A binder for this site on a DUF3568 family protein from Pseudomonadota had to cover an exposed hydrophobic loop while accommodating a neighbouring strand surface of tyrosines and arginines. The binding effects described here were computed from predicted structures, and neither structures nor effects were measured.

The target sequence was: MMRQVCNALLIASLTILTGCDPLSLTALGVGAGAGINHTVNGYTYHTFSEALPRVKQAALVALKRMSIKVESTEKNGVFETINAKSSGRSIELELEVISPKVTRLRSVARKNPFVMDSATAEEVIAQTRRALKG

The starting nanobody was: QVQLVESGGGLVQAGGSLRLSCAASGLTVSNSHLGWFRQAPGKEREFVAAISASGSTYYADSVKGRFTISRDNSKNTQYLQMNSLKPEDTAVYYCAAKDVTGYDDLYQKNYWGQGTQVTVSS

Modelled complex:
Amino acid sequence: MMRQVCNALLIASLTILTGCDPLSLTALGVGAGAGINHTVNGYTYHTFSEALPRVKQAALVALKRMSIKVESTEKNGVFETINAKSSGRSIELELEVISPKVTRLRSVARKNPFVMDSATAEEVIAQTRRALKG
Amino acid sequence: QVQLVESGGGLVQAGGSLRLSCAASGLTVSNSHLGWFRQAPGKEREFVAAISASGSTYYADSVKGRFTISRDNSKNTQYLQMNSLKPEDTAVYYCAAKDVTGYDDLYQKNYWGQGTQVTVSS
Repeated sequence: MMRQVCNALLIASLTILTGCDPLSLTALGVGAGAGINHTVNGYTYHTFSEALPRVKQAALVALKRMSIKVESTEKNGVFETINAKSSGRSIELELEVISPKVTRLRSVARKNPFVMDSATAEEVIAQTRRALKG
Repeated sequence: QVQLVESGGGLVQAGGSLRLSCAASGLTVSNSHLGWFRQAPGKEREFVAAISASGSTYYADSVKGRFTISRDNSKNTQYLQMNSLKPEDTAVYYCAAKDVTGYDDLYQKNYWGQGTQVTVSS
């Protein structure tokens, strides 16, 4: 079933044939999307023109600057996931290898299993960008 | 067909207690994030409490220390124990569930009950 953000391109109803799935977000993020965040249902995506290890290190610096404690990291194929917590928030960062020098970061922050915190998710990306400039 | 049916609401004096129940069918409580929201007249629906599939609990600041969420997997039911009730707790209470099997977070649906009225008299 198509995600709800896709229905804007079709008559407000049954099927979405455009741009809402992870493959469409990947296509939007490559080449043209550098420096632009895409937020879908509280998930914030940003594509970096950097290799995954460099983006990961920058994300870890960002979390430390924000006083967010890393709890675990996992690797799963082309993805690496950082799970972290702060007071009242859980944070999940998913890094995806798009190519050897292009990495997509998905930032998700939650107040609880039902309520998202997109402002925190976006700030993690902003702080990651700042760490890369340093 | 997922159904969530709340019970246990009613009228209670300030300082009193109520226990809300939410029986589920069509989904498995142990594989779900579970929660309670409430909506007072003229206000937006607000978060009250949640228990994750792994058992972590979450509470709104306004109810922390007074309300307790729990579940009974054998009865496929979740509960909200509400103590030290105040007139400002008056609202329609909705149970919620999010099945965490099968899909990532982008595809998971929230299911809602029809609501049960809680009225706290001063």

Numbering ran sequentially along each chain, without an antibody scheme. Binder His33, Phe37, Phe47, Ala50, Tyr58, Ala96 and Lys98 gathered around target Asn112 to Val115, while CDR3 residues Asp105 and Leu106 met target Tyr43. A script made each variant from the best nanobody so far, termed the baseline.

## Variant 1

Gly35 to Trp and Ala96 to Ile altered residues beside target Phe114. Leu106 to Trp replaced a contact with target Tyr43, and Tyr107 to Trp faint ones with Arg3, Asp21 and Pro22. The variant was a far poorer predicted binder. No reliable pose emerged, perhaps because the combined bulk crowded the interface.

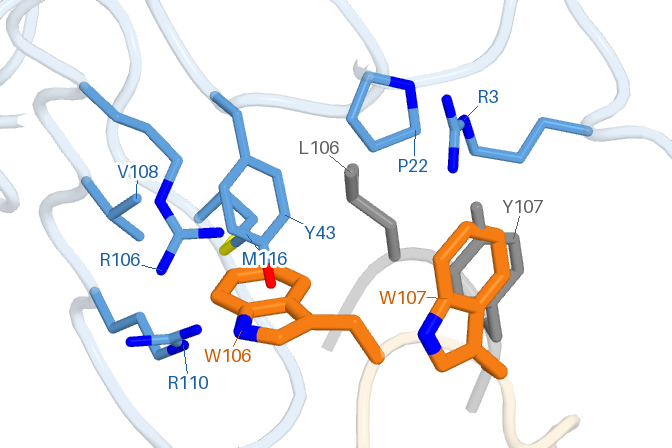
Leu106 to Trp and Tyr107 to Trp on the baseline pose near target Pro22 and Tyr43, with old side chains gray, new ones orange and target residues blue. These views use one predicted model apiece and draw its polar contacts as dashes; the text counts only contacts that most of the models share.

## Variant 2

Gly35 to Pro, Ala50 to Val, Ala96 to Pro and Ala97 to Lys all changed small residues on or near target Phe114. Predicted binding was much weaker, and the model could not place the nanobody confidently. Prolines, lacking backbone amide hydrogens, may have disrupted its strands.

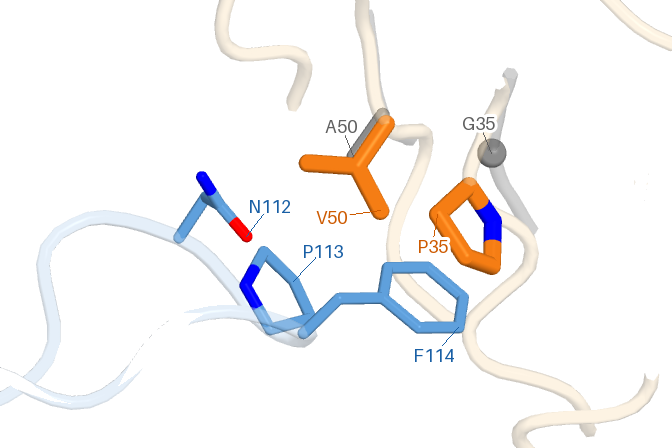
Ala50 to Val and Gly35 to Pro on the baseline pose near target Asn112, Pro113 and Phe114.

## Variant 3

His33 to Met replaced a ring lying against target Pro113 and Phe114, and Ser52 to Leu a residue grazing Pro113. By the model, the variant was far less likely to bind. Its contacts were uncertain, but losing the flat ring or crowding the loop could have been responsible.

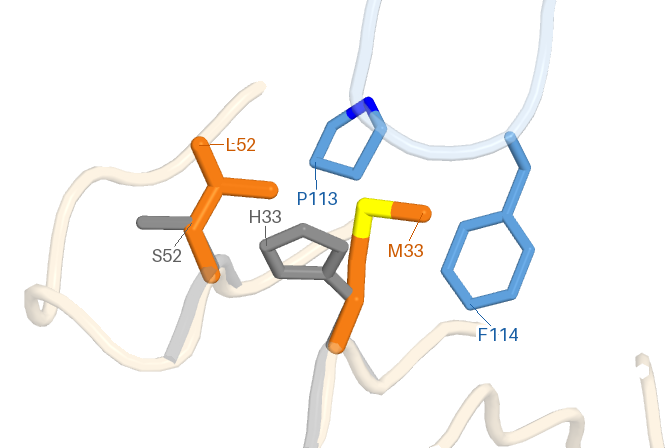
His33 to Met and Ser52 to Leu on the baseline pose near target Pro113 and Phe114.

## Variant 4

Leu34 to Glu and Gly35 to Asn, both bordering target Phe114, accompanied Asp104 to Asn near target Arg106 and Leu106 to Ile on target Tyr43. This variant was predicted to bind much more weakly, with no dependable pose. A charge at the normally buried position 34 may have destabilised the nanobody.

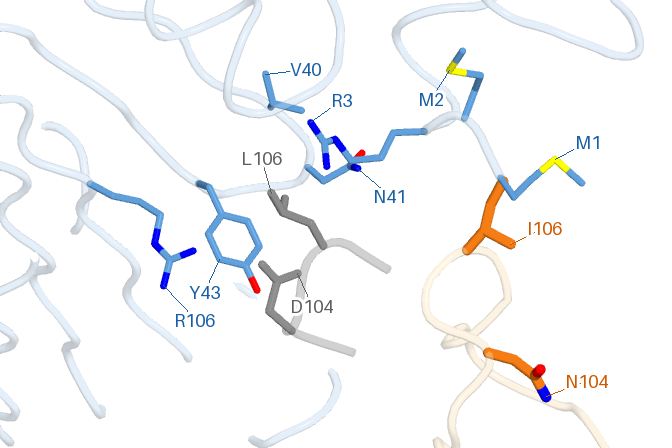
Leu106 to Ile and Asp104 to Asn on the baseline pose near target Tyr43 and Arg106.

## Variant 5

Leu34 to Ile and Asn110 to Phe changed two residues that only brushed target Phe114. Predicted binding was essentially unchanged, and the baseline stayed. Binder Phe110 rested against Phe114, but binder Asp105 lost its packing with target Tyr43, possibly cancelling any gain.

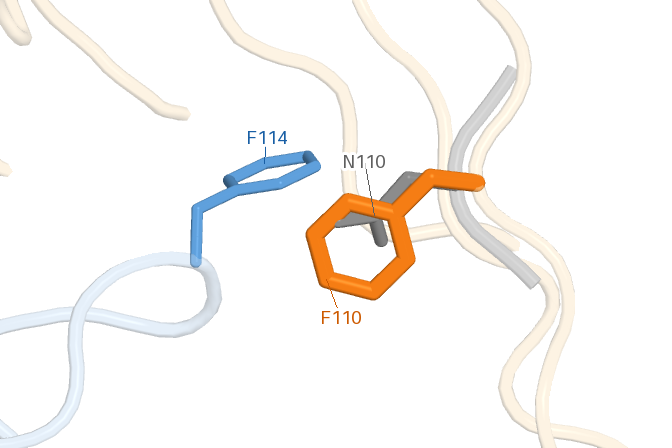
Asn110 to Phe beside target Phe114, with the old binder overlaid on the new pose.

## Variant 6

Asn110 to Phe returned with Asp105 to Trp. The aspartate had packed against and hydrogen-bonded to target Tyr43 and formed a salt bridge with Arg110, although near the like-charged Glu92. The result was a poorer predicted binder without a trustworthy pose. Since Phe110 had been tolerated before, the bulky tryptophan seemed the likelier cause.

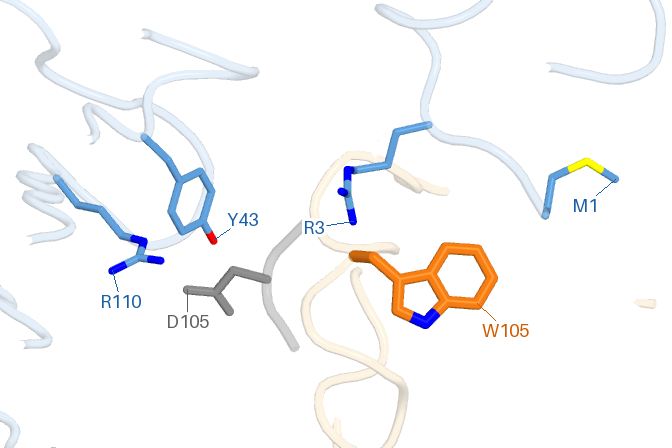
Asp105 to Trp on the baseline pose near target Tyr43 and Arg110.

## Variant 7

Ala96 to Val enlarged a side chain touching target Phe114, while Leu106 to Ala shortened one on target Tyr43. The variant was predicted to bind more tightly and became the baseline.

Both contacts survived in a shifted pose, and the Ala106 backbone hydrogen-bonded to target Asn41. Binder Asp104 gained a hydrogen bond to target Tyr45 and binder Tyr107 settled against target Val40, although binder Lys98 lost its bond to the target Pro113 backbone. The smaller residue at 106 plausibly let CDR3 approach the strands more closely, but neither substitution was tested alone.

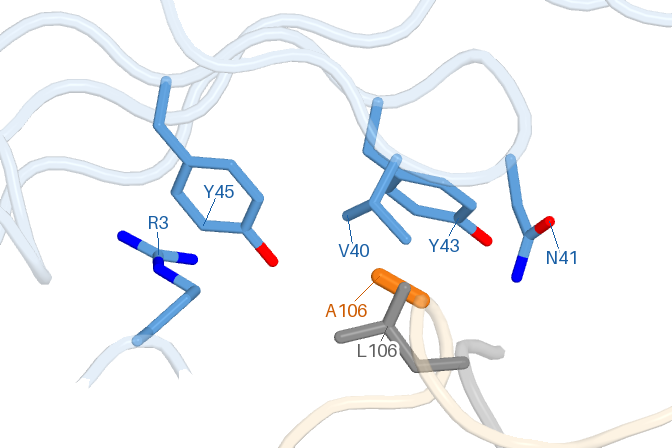
Leu106 to Ala among target Val40, Asn41, Tyr43 and Tyr45.

## Variant 8

His33 to Thr, on target Pro113 and Phe114, was combined with Tyr103 to Pro, which replaced a residue without steady contacts, and with Asp105 to Val and Ala106 to Trp, both on target Tyr43. Modelled binding weakened greatly.

The pose moved, with Thr33 still on the loop and Trp106 against target Tyr43 and Arg106. Val105 kept none of the aspartate's contacts, including its salt bridges with target Arg106 and Arg110, and binder Asp104 lost its bond to target Tyr45. Aromatic packing apparently could not replace this polar network.

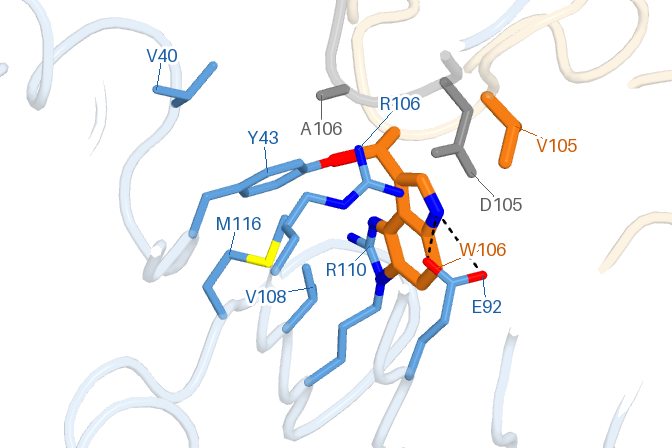
Ala106 to Trp and Asp105 to Val near target Tyr43, Arg106 and Arg110.

## Variant 9

His33 to Trp and Asn110 to Tyr enlarged two residues touching target Phe114, the first also meeting Pro113. Binding became less likely, by the model. Those contacts persisted and Trp33 additionally reached target Arg110, so the contacts did not explain the decline.

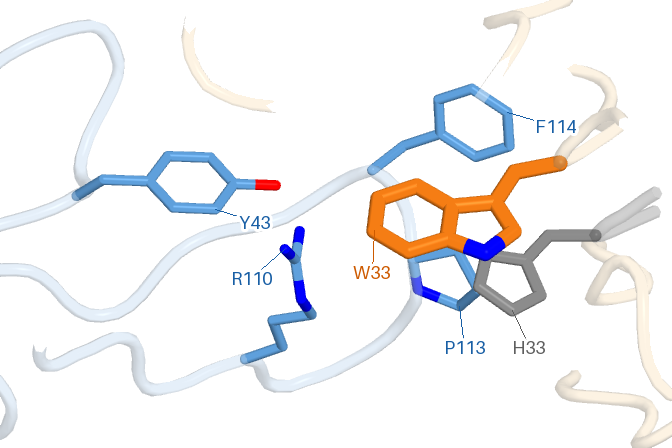
His33 to Trp near target Arg110, Pro113 and Phe114.

## Variant 10

Ala97 to Phe and Lys98 to Tyr changed residues skirting target Phe114. Asp105 to Tyr and Ala106 to Ile changed partners of target Tyr43 that also engaged the two arginines and Asn41, respectively. The variant was a much poorer predicted binder, with an unresolved pose. Lost salt bridges and a crowded CDR3 were plausible causes.

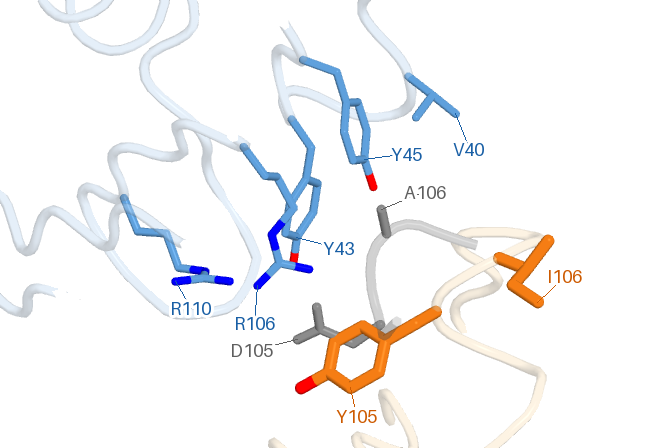
Asp105 to Tyr and Ala106 to Ile on the baseline pose near target Tyr43, Arg106 and Arg110.

## Variant 11

Gly35 to Ser and Ser52 to Asn altered slight contacts with the target loop. Tyr58 to Arg replaced a ring on target Asn112 and Pro113, and Tyr107 to Trp one on Val40. The model found binding far less likely and offered no convincing pose. Arg58 may have sacrificed aromatic packing while bringing positive charge near target Lys111.

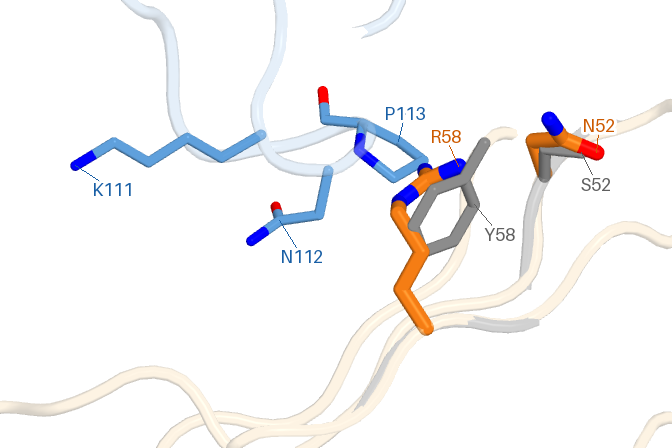
Tyr58 to Arg and Ser52 to Asn on the baseline pose near target Lys111, Asn112 and Pro113.

## Variant 12

Leu34 to Ile, at the margin of target Phe114, joined Asp105 to Pro, which removed the carboxylate engaging target Tyr43, Arg106 and Arg110. Predicted binding held level, and the baseline was retained. Pro105 lay against Tyr43 and Arg106, and binder Ala106 gained contact with target Tyr45, suggesting that packing offset the lost polar interactions.

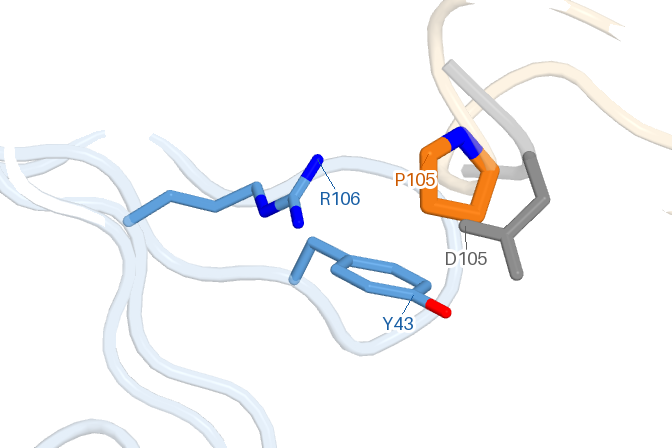
Asp105 to Pro near target Tyr43 and Arg106, with the old binder overlaid on the new pose.

## Variant 13

Val96 to Ala restored the original residue on target Phe114, and Asp105 to Glu lengthened the acid serving target Tyr43 and both arginines. This was a comparable predicted binder and was not adopted. Ala96 still touched Phe114, while Glu105 kept the Tyr43 contacts and only the Arg110 salt bridge. Valine thus appeared dispensable, unless glutamate masked its loss.

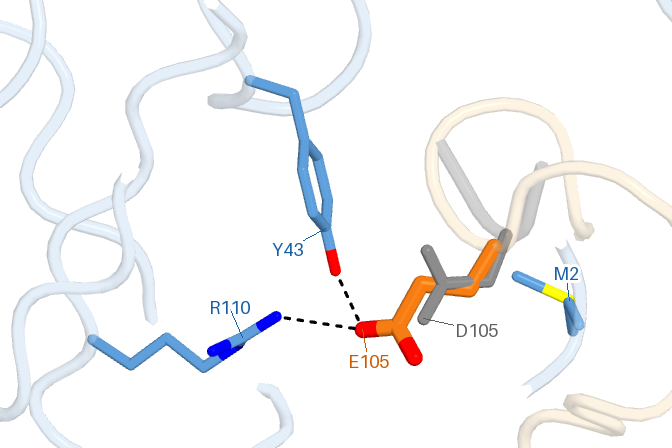
Asp105 to Glu near target Tyr43 and Arg110, with the old binder overlaid on the new pose.

## Variant 14

His33 to Lys and Leu34 to Thr changed residues on and beside the target loop. They came with Tyr103 to Phe, at a position lacking stable contacts, and Ala106 to Leu, at target Asn41 and Tyr43. Predicted binding fell sharply, leaving no credible pose. Leucine may have undone the CDR3 fit, although the loss of His33 could also have mattered.

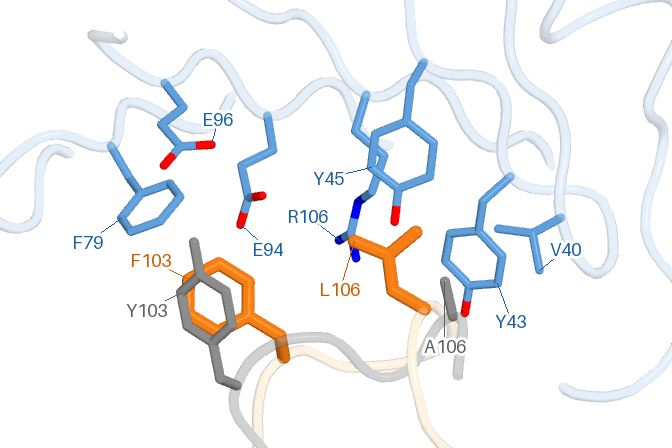
Ala106 to Leu and Tyr103 to Phe on the baseline pose near target Tyr43, Tyr45 and Arg106.

## Variant 15

Leu34 to Ile and Asp105 to Pro, near target Phe114 and on Tyr43 respectively, were repeated with Val100 to Thr and Tyr103 to Arg, at positions without lasting target contacts. The variant was a better predicted binder, and all four substitutions were carried forward.

Pro105 rested on target Tyr43, binder Ala106 reached target Tyr45, and binder Lys98 regained its hydrogen bond to the target Pro113 backbone. Comparison with variant 12 pointed to Thr100, Arg103 or both. Yet Thr100 made no steady contact and Arg103 merely grazed target Arg3, so their effect was possibly indirect, through CDR3 conformation.

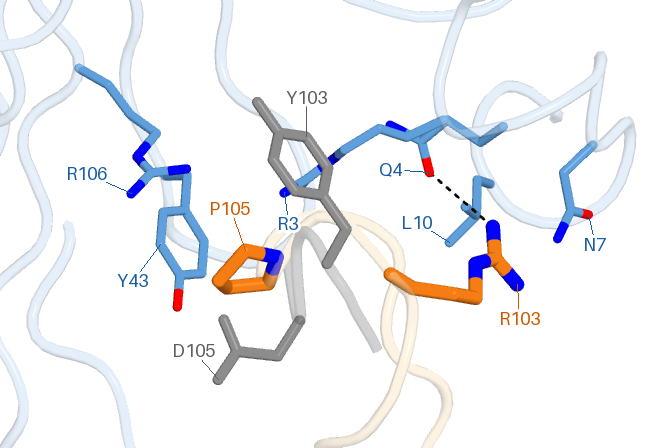
Asp105 to Pro and Tyr103 to Arg near target Arg3, Tyr43 and Arg106, with the old binder overlaid on the new pose.

## Variant 16

Gln108 to Asp changed a residue lightly touching target Asn41, and Asn110 to Gln extended an amide lying on target Phe114. Tighter binding was predicted, and both were kept. Gln110 remained on Phe114, while Asp108 had no persistent partner. The contacts offered little explanation, though added negative charge may have suited the target's nearby arginines.

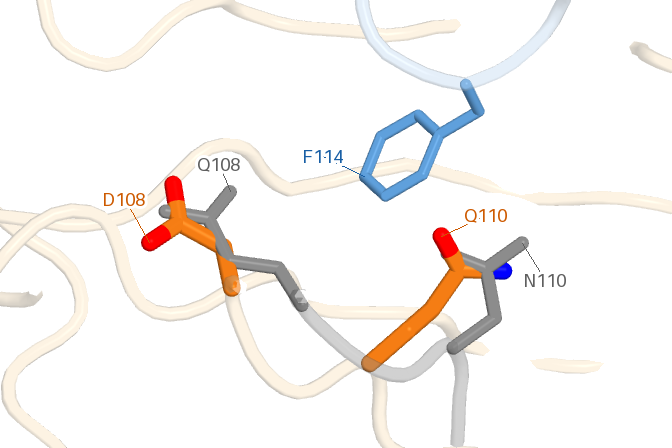
Asn110 to Gln and Gln108 to Asp, shown with target Phe114.

## What the predictions favoured

Variant 16 was the best design overall and a far better predicted binder than the starting nanobody, although its interface was modelled with only moderate confidence. It carried Ile34, Val96, Thr100, Arg103, Pro105, Ala106, Asp108 and Gln110.

Its sequence was: QVQLVESGGGLVQAGGSLRLSCAASGLTVSNSHIGWFRQAPGKEREFVAAISASGSTYYADSVKGRFTISRDNSKNTQYLQMNSLKPEDTAVYYCVAKDTTGRDPAYDKQYWGQGTQVTVSS

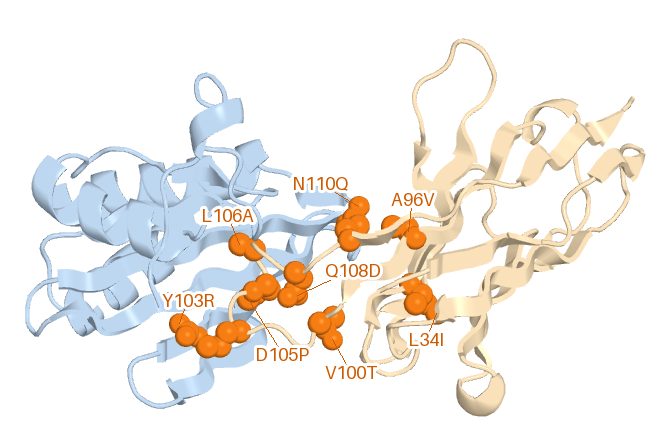
The final complex, with the target pale blue, the binder pale orange and side chains differing from the start as orange spheres.

Around target Asn112 to Val115, the predictions favoured keeping the binder's rings at His33 and Tyr58, alongside Phe37 and Phe47, which were never varied. Target Phe114 was best served by compact side chains at binder positions 50 and 96 and an amide at 110, with Lys98 bonding to the adjacent backbone.

Along the target strands, they favoured a close-fitting CDR3. Binder Asp104 paired with target Tyr45 and Arg106, proline or an acid at 105 covered target Tyr43, a small Ala106 presented its backbone to target Asn41, and Tyr107 lay on target Asp21 and Val40.

Added bulk was the main thing to avoid. Every variant that replaced binder His33 or Gly35, put an aromatic residue at 105 or enlarged Ala106 was a poorer predicted binder, although each carried other substitutions that may have shared the blame.